Substitutions in a minibinder against a PTS EIIA domain

The target is a PTS EIIA type-2 domain-containing protein from Candidatus Lambdaproteobacteria.

Target sequence: MHFADSLALVAIDLNLKADSPIEVLEALVRLASKSHPFAAPNQIVSVLIERENLSTTGIGGGIAVPHCKTEQADRLIMAFGRAPGGVEFKALDQKPVQLFFLLLAPIEAANTHLKALAKIARFAKDSAVIDSLLNLESPQAVHQFLAEQSKG

The binder is an 89-residue helical miniprotein.

Starting binder sequence: MSSSSEKRERIMPVMIKILRMIIRFAPNVTSPDELEDFVDQASEEYEKIAKDLPGNLEVTSFFFEMVVHVIQNLNPSEEDLLEQFKRLT

Computed backbone of the complex, before any changes:
């Protein structure tokens, strides 16, 4: 599975403006909407909030992976946001989160987003990958980098 | 029969089977390179275990969170998995 098939260039924001977890989720859904317009984006945000309240998706290394299943997705839809100042997200390592991967999956998809989650968790354990994601200067460079890292 | 307590008692045996399956497969995850195989194996067994409760949000959410816990912590002990089970139920 390659992230390039699920993450559009227009859904990458290297200067995500958000000061709270709810603002992050709203911004990520707006970002995903640039490549996949949703009929009811606020419903997706509500499901994401409910999911985050069960347990944090801040998996450490400055990475969080907000995710849900929705009837408004017909395939895995991703967005990537970088918040340079960091956001308090109750991450498992108790550090602010700067790198956000949104994963939206169809209701009937078995566990395709879990496999994407597993790849992103590998990134969170690799400081060179984290450093690259924090410092790459264009959406095109980030997109290419993620495509290369998700092959493996 | 219609109370949420009765529904919870009906799904608890399924959640325990899921926990036991996770405990069996988690020791195979000793590095991040093994996470995708773990997800595949766990998902395949989950479908067998939960076949009589398709689309149940509590069971599906529980399975998902247990898998996320393994992904986040790599090689969790049985005690860690039991503690996570208690938090989710």
């Amino acid at each position: 599975m390659h992230f390039a098939d699920s993450l559009a260039l227009v859904a990458i924001d290297l200067n995500l403006k958000a000061d709270s977890p709810i603002e992050v989720l709203e911004a990520l859904v707006r970002l995903a909407s640039k490549s996949h317009p949703f009929a009811a984006p606020n419903q997706i945000v509500s499901v994401l909030i409910e999911r985050e309240n069960l347990s944090t998706t801040g998996i450490g290394g400055g990475i969080a992976v907000p995710h849900c299943k929705t009837e408004q997705a017909d395939r895995l839809i991703m967005a990537f946001g970088r918040a340079p100042g960091g956001v308090e997200f109750k991450a498992l390592d108790q550090k602010p989160v700067q790198l956000f991967f949104l994963l939206l999956a169809p209701i009937e998809a078995a566990n395709t987003h879990l496999k994407a989650l597993a790849k992103i968790a590998r990134f969170a354990k690799d400081s060179a990958v984290i450093d690259s994601l924090l410092n790459l200067e264009s959406p095109q460079a980030v997109h290419q980098f993620l495509a290369e890292q998700s092959k493996g | 029969m219609s109370s949420s307590s009765e529904k919870r008692e009906r799904i608890m045996p399924v959640m325990i089977k899921i926990l036991r399956m996770i405990i069996r497969f988690a020791p195979n995850v000793t590095s991040p390179d093994e996470l995708e195989d773990f997800v595949d194996q766990a998902s395949e067994e989950y479908e067998k275990i939960a076949k009589d409760l398709p689309g149940n949000l509590e069971v599906t959410s529980f399975f998902f969170e247990m898998v996320v816990h393994v992904i986040q912590n790599l090689n969790p002990s049985e005690e860690d998995l039991l503690e996570q089970f208690k938090r989710l139920t």

The site centers on a helical stretch of the target, where nonpolar L114, L117 and A118 lie among positively charged K115, K119, R122 and K125. Strand residues H67 and K69 and loop residue I59 are nearby. The binder presents its second and third helices to this surface. All structures and binding outcomes here are computational predictions, with nothing measured. Each trial modifies the incumbent, the best design so far, and is compared with it.

Trial 1 is E36→L, in the binder's second helix, where the glutamate forms a salt bridge with target K119. The substitution is predicted to be neutral, so the starting design stays. Leucine lies against target K115 and K119, and contact with their hydrocarbon stems may offset the lost charge pair.

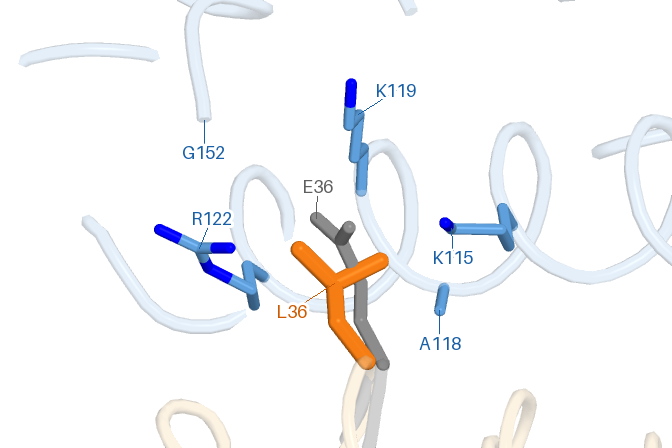
E36→L near target K115, K119 and R122, with the old side chain in gray, the new one in orange and target residues in blue. Here and below, any dashes link polar atoms that lie close in one sampled model; the description keeps to bonds found in a majority of the models.

Trial 2 makes R10→K/T60→L, in the first and third helices. Neither original residue touches the target consistently. Predicted binding is about the same, and the pair is not kept. L60 reaches target H67 and the binder shifts, gaining a salt bridge from its E47 to target K69 but losing one from its E65 to target R51. The gains and losses plausibly cancel.

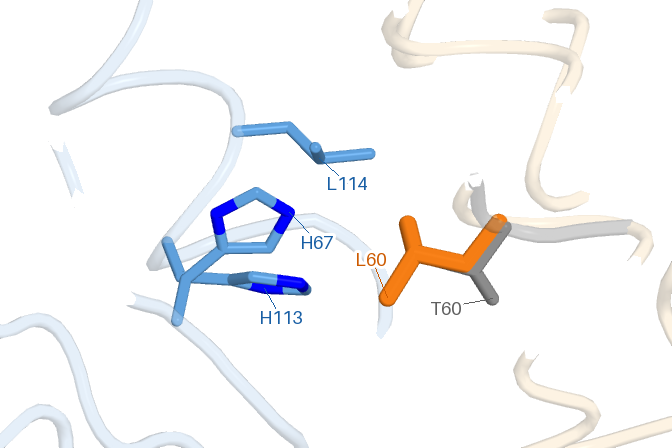
T60→L near target H67, H113 and L114, with the old binder overlaid on the new pose.

Trial 3 combines V68→A/Q72→L in the third helix. V68 only grazes target R51, L114 and L117, while Q72 rests against target I59 and L92. The variant is expected to be a much stronger binder and becomes the incumbent. L72 contacts target I59, and A68 remains marginal. Binder I71 now reaches target L114, and binder E36 adds a salt bridge to target R122. Leucine may suit the greasy I59 better than an amide, and alanine may let the helix settle closer, but their contributions cannot be separated.

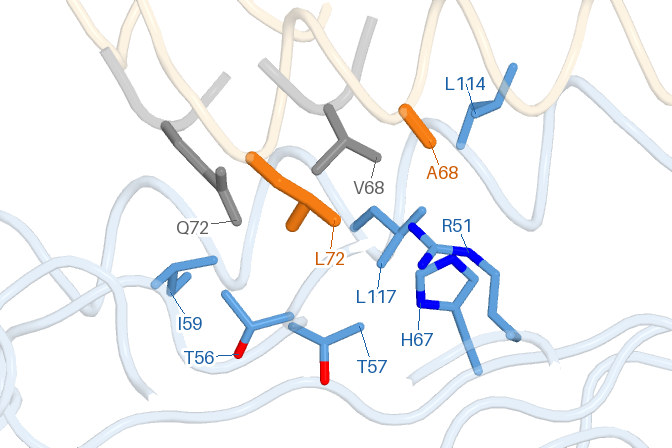
V68→A/Q72→L near target I59, H67, L114 and L117.

Trial 4 tests E36→Q/L72→K. Binder E36 pairs with target K119 and R122, and binder L72 touches target I59. Together the substitutions are predicted to be strongly deleterious and are discarded. The binder can no longer be placed reliably. A charge beside nonpolar I59 is a plausible cause, as is the loss of the salt bridges, although position 36 tolerated an uncharged leucine earlier.

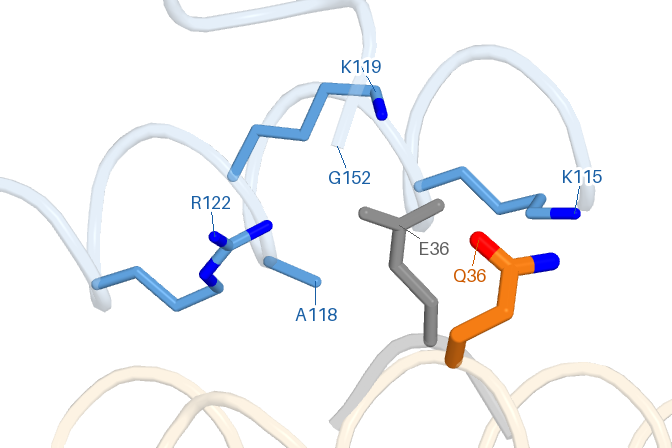
E36→Q near target K115, K119 and R122, with the variant overlaid on the earlier design's pose.

In trial 5, P32→T replaces a proline early in the second helix that lies against target R122 and K125. The variant is predicted to bind about as tightly, leaving the incumbent in place. Threonine keeps the R122 contact but not the K125 one, suggesting that another compact, uncharged residue can serve here.

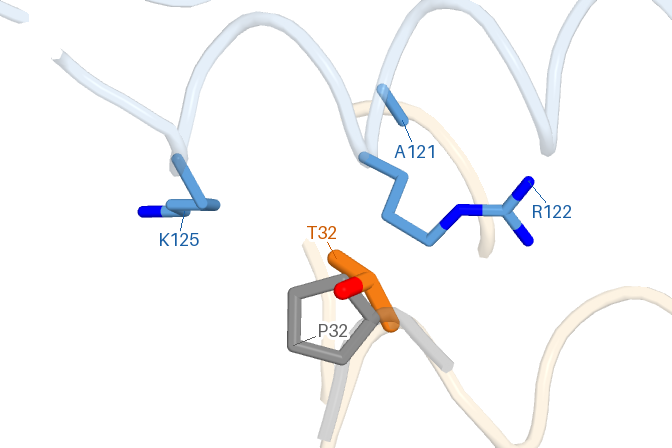
P32→T near target A121, R122 and K125.

Trial 6 is S43→W, further along the second helix, where serine hydrogen-bonds to target N111. This variant is predicted to bind far more tightly and takes over as incumbent. Tryptophan lies against target A110 and N111, probably covering surface that serine leaves exposed. The third helix also gains contacts: binder T60 meets target I107, F64 meets target A110, and E65 forms a salt bridge with target K69.

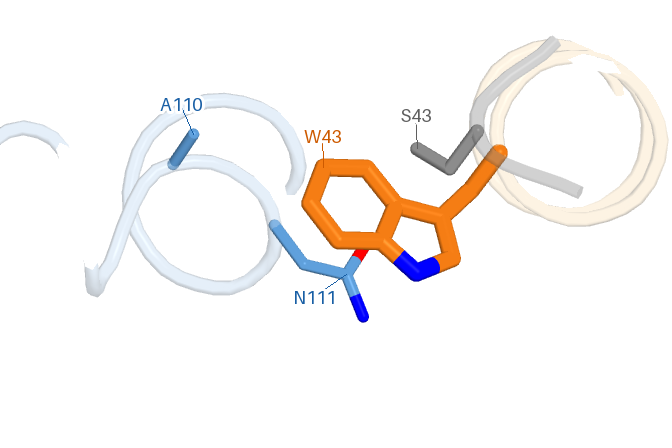
S43→W beside target A110 and N111.

Trial 7 pairs K48→E/L74→G, in the second helix and the loop after the third. Neither residue has a persistent target contact. The result is expected to be a weaker binder and is dropped. The new residues do not reach the target either, yet the contacts with target I107 and K69 made by binder T60 and E65 disappear. Glycine might loosen the loop, or the charge reversal might disturb the helix.

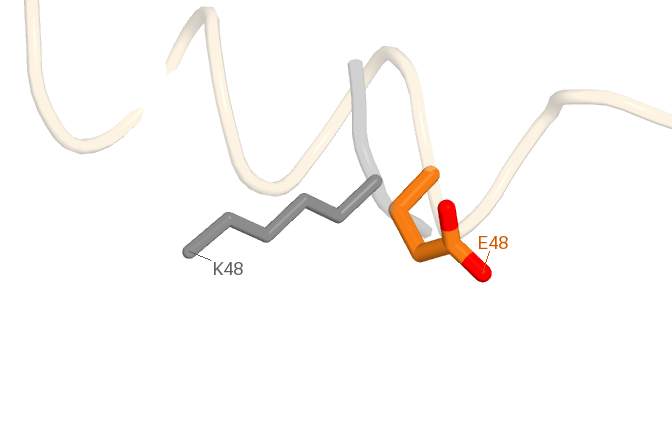
K48→E, with no target residue close enough to draw.

Trial 8, Q41→K, changes a second-helix residue that makes no regular contact with the target. It is predicted to be deleterious and is not adopted. The lysine is also out of contact, so the interface offers no direct explanation. Extra positive charge may be unwelcome near a lysine-rich site.

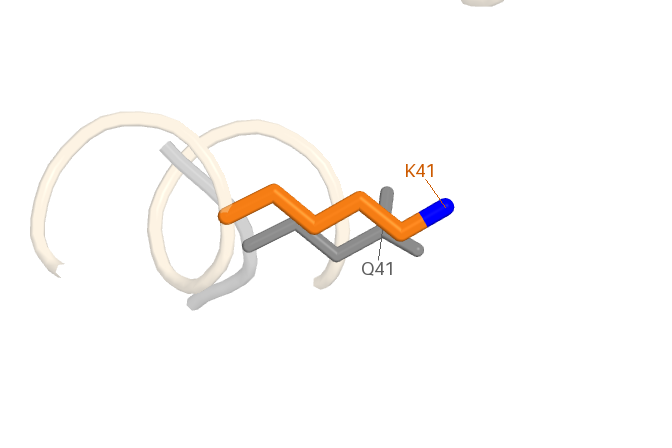
Q41→K, with no target residue within drawing range.

Trial 9 makes W43→Q/I71→F. Binder W43 covers target A110 and N111, and I71, in the third helix, touches target L114, L117 and A118. The variant is predicted to bind much more weakly and is set aside. Q43 loses A110, and F71 loses L114. Giving up tryptophan probably costs something, given trial 6, but the rigid phenylalanine may also fit poorly.

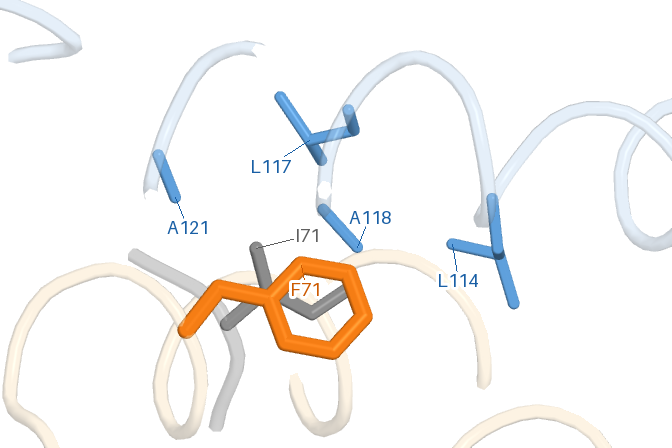
I71→F near target L114, L117, A118 and A121.

Trial 10 introduces L72→I/R87→T. Binder L72 rests on target I59, while R87, in the fourth helix, just brushes target L54. The pair is predicted to be deleterious, and the incumbent stands. I72 touches target T57 and I59, and T87 settles against L54, but binder T60, F64 and E65 lose their contacts with target I107, A110 and K69, respectively. The third helix may be seated less well.

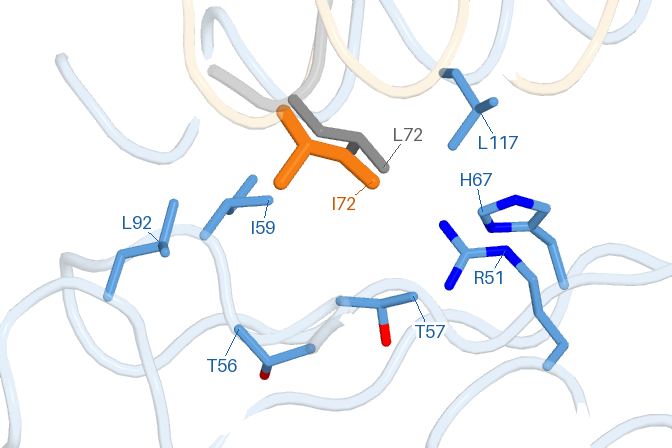
L72→I near target T57, I59 and L92.

Trial 11 takes L72→I alone, again replacing the leucine next to target I59. This too is expected to be a weaker binder and is not kept. Isoleucine again touches target T57 and I59, and binder T60 again loses target I107. The substitution could therefore account for the previous result. Shape seems to matter along with hydrophobicity, since isoleucine branches closer to the backbone and is less favorable in helices.

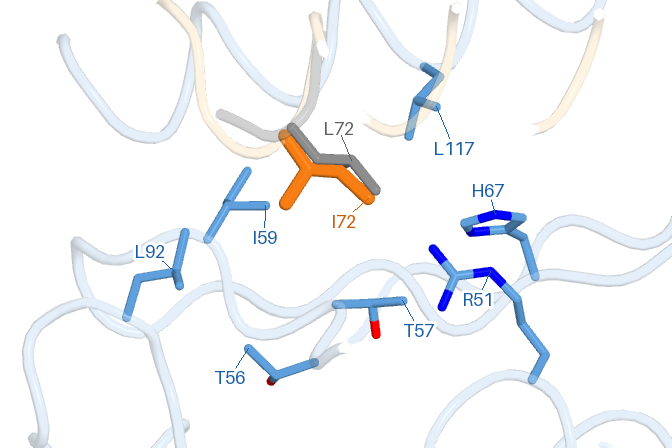
L72→I on its own, near target T57, I59 and L92.

Trial 12 is A26→S, at a first-helix position with no lasting target contact. It is predicted to be strongly deleterious and is rejected. Serine makes no contact either, but binder T60 and E65 lose target I107 and K69. A hydroxyl might disturb the binder's own packing, though the contacts do not explain so large an effect.

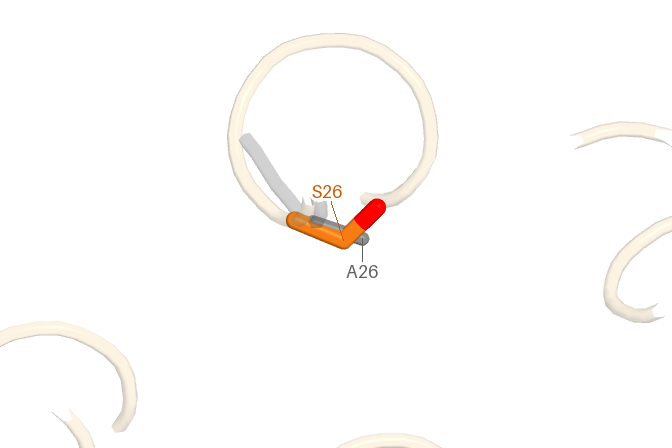
A26→S, with no target residue near enough to show.

In trial 13, L35→I alters a second-helix leucine that sits against target A118. The variant is predicted to bind more weakly and is left behind. Isoleucine touches target A118 and A121, but binder V39 and D40 lose target K115, and I71 loses target L114. The different branching may nudge the helix enough to cost its neighbors more than it gains.

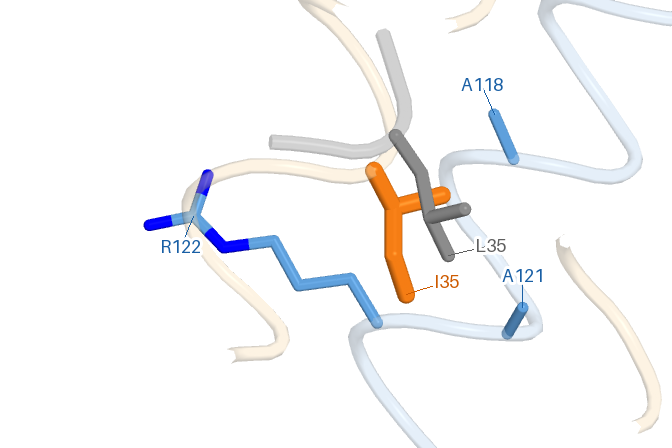
L35→I near target A118, A121 and R122.

Trial 14 combines D33→G/L72→P. Binder D33, in the second helix, only skims target R122, while L72 contacts target I59. A much weaker binder is expected, and the incumbent is unchanged. No dependable binding arrangement emerges. Glycine and proline both tend to destabilize helices, and proline also removes the leucine's reach, so either substitution could contribute.

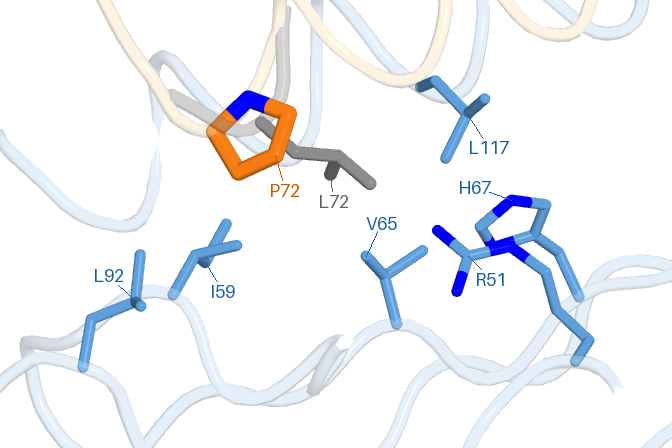
L72→P near target I59, V65 and L92, with the variant overlaid on the earlier design's pose.

Trial 15, R87→Q, concerns the fourth-helix arginine at the fringe of target L54. The change is predicted to be neutral and is not carried forward. Glutamine makes the same glancing contact, suggesting that this position contributes little.

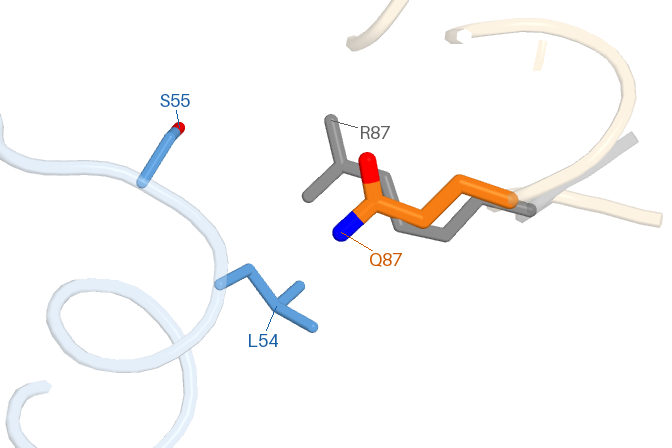
R87→Q near target L54 and S55.

Trial 16 makes P32→K, replacing the proline against target R122 and K125. The variant is predicted to bind far more weakly and is discarded. Lysine touches both residues and binder D33 gains a salt bridge to R122, but binder T60 and E65 lose target I107 and K69. Because threonine was tolerated, losing proline is unlikely to be the whole cause. A long, positive side chain beside two positive target residues is the likelier problem.

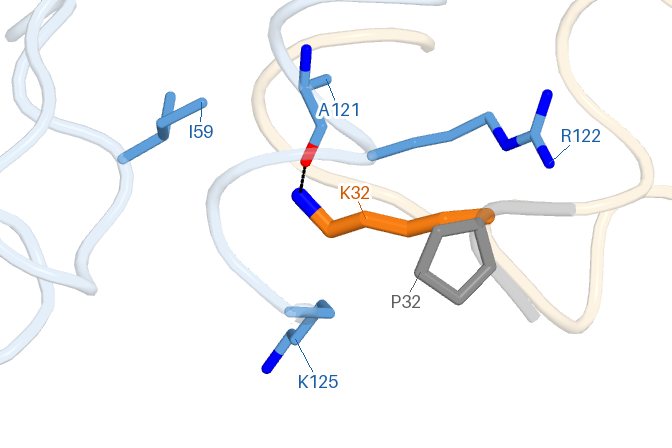
P32→K near target A121, R122 and K125.

Trial 17 is F64→I in the third helix, where the ring nestles among target H67, K69, A110, H113, L114 and L117. The substitution is predicted to be deleterious, so phenylalanine stays. Isoleucine retains only K69 and A110, and binder F63 loses target L114. The smaller side chain apparently cannot span the surface that the ring covers.

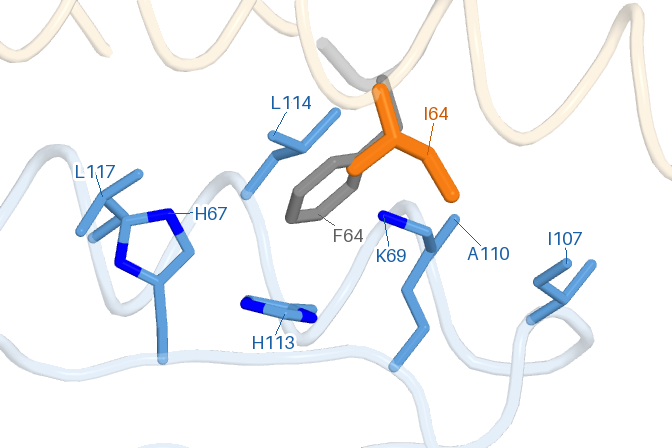
F64→I among target H67, K69, A110, H113, L114 and L117.

Trial 18 tests D40→W/E65→W. These acidic residues, in the second and third helices, form salt bridges with target K115 and K69, respectively. The variant is expected to be a far weaker binder and is not kept. It docks differently, with W40 against target L114 and K115 and W65 against target S55. Lost charge pairing, added bulk or both may be responsible.

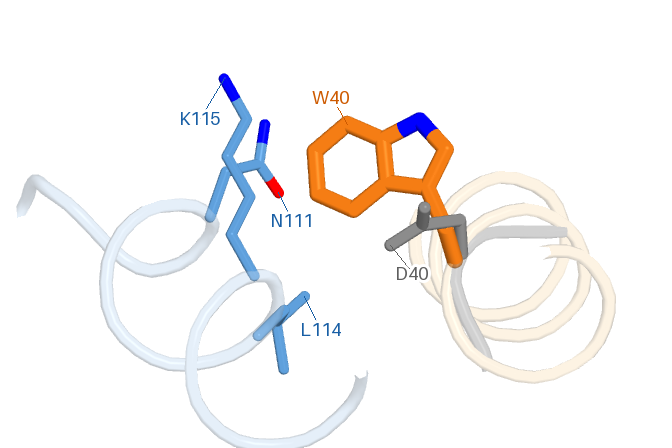
D40→W near target N111, L114 and K115, with the old binder overlaid on the new pose.

The best design overall is the incumbent from trial 6, carrying S43→W/V68→A/Q72→L. It has a confidently modelled interface and is predicted to bind much more tightly than the starting design.

Final binder sequence: MSSSSEKRERIMPVMIKILRMIIRFAPNVTSPDELEDFVDQAWEEYEKIAKDLPGNLEVTSFFFEMVAHVILNLNPSEEDLLEQFKRLT

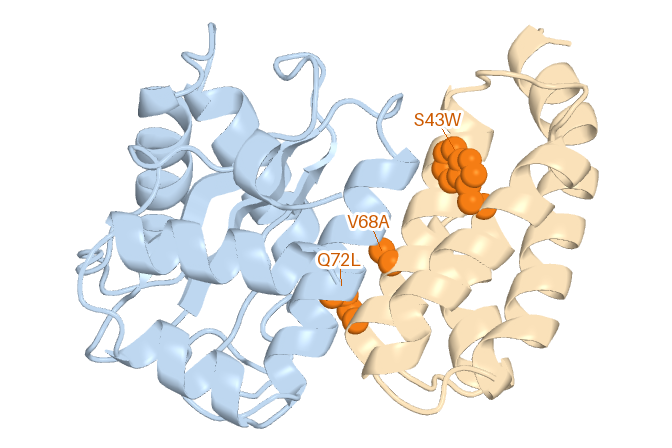
The final complex, with the target in pale blue, the binder in pale orange and side chains that differ from the start as orange spheres.

For this target, the predictions favor a nonpolar center, with binder L35, V39, F63, V67 and I71 covering target L114, L117 and A118. They prefer a broad aromatic side chain at binder position 64, reaching target H67 and H113, and tryptophan at 43, over target A110 and N111. Leucine is preferred to isoleucine at both 35 and 72, and the leucine beside target I59 comes paired with alanine at 68. Around this center, binder E36, D40 and E65 meet the target's positive charges, although 36 tolerated leucine and the other two were only changed together. Position 32 suits a compact, uncharged residue.

The predictions disfavor lysine at binder positions 32 and 41, serine at 26 and paired tryptophans at 40 and 65. Lysine or proline at 72 and phenylalanine at 71 are also suspect, though each was tried only alongside another substitution.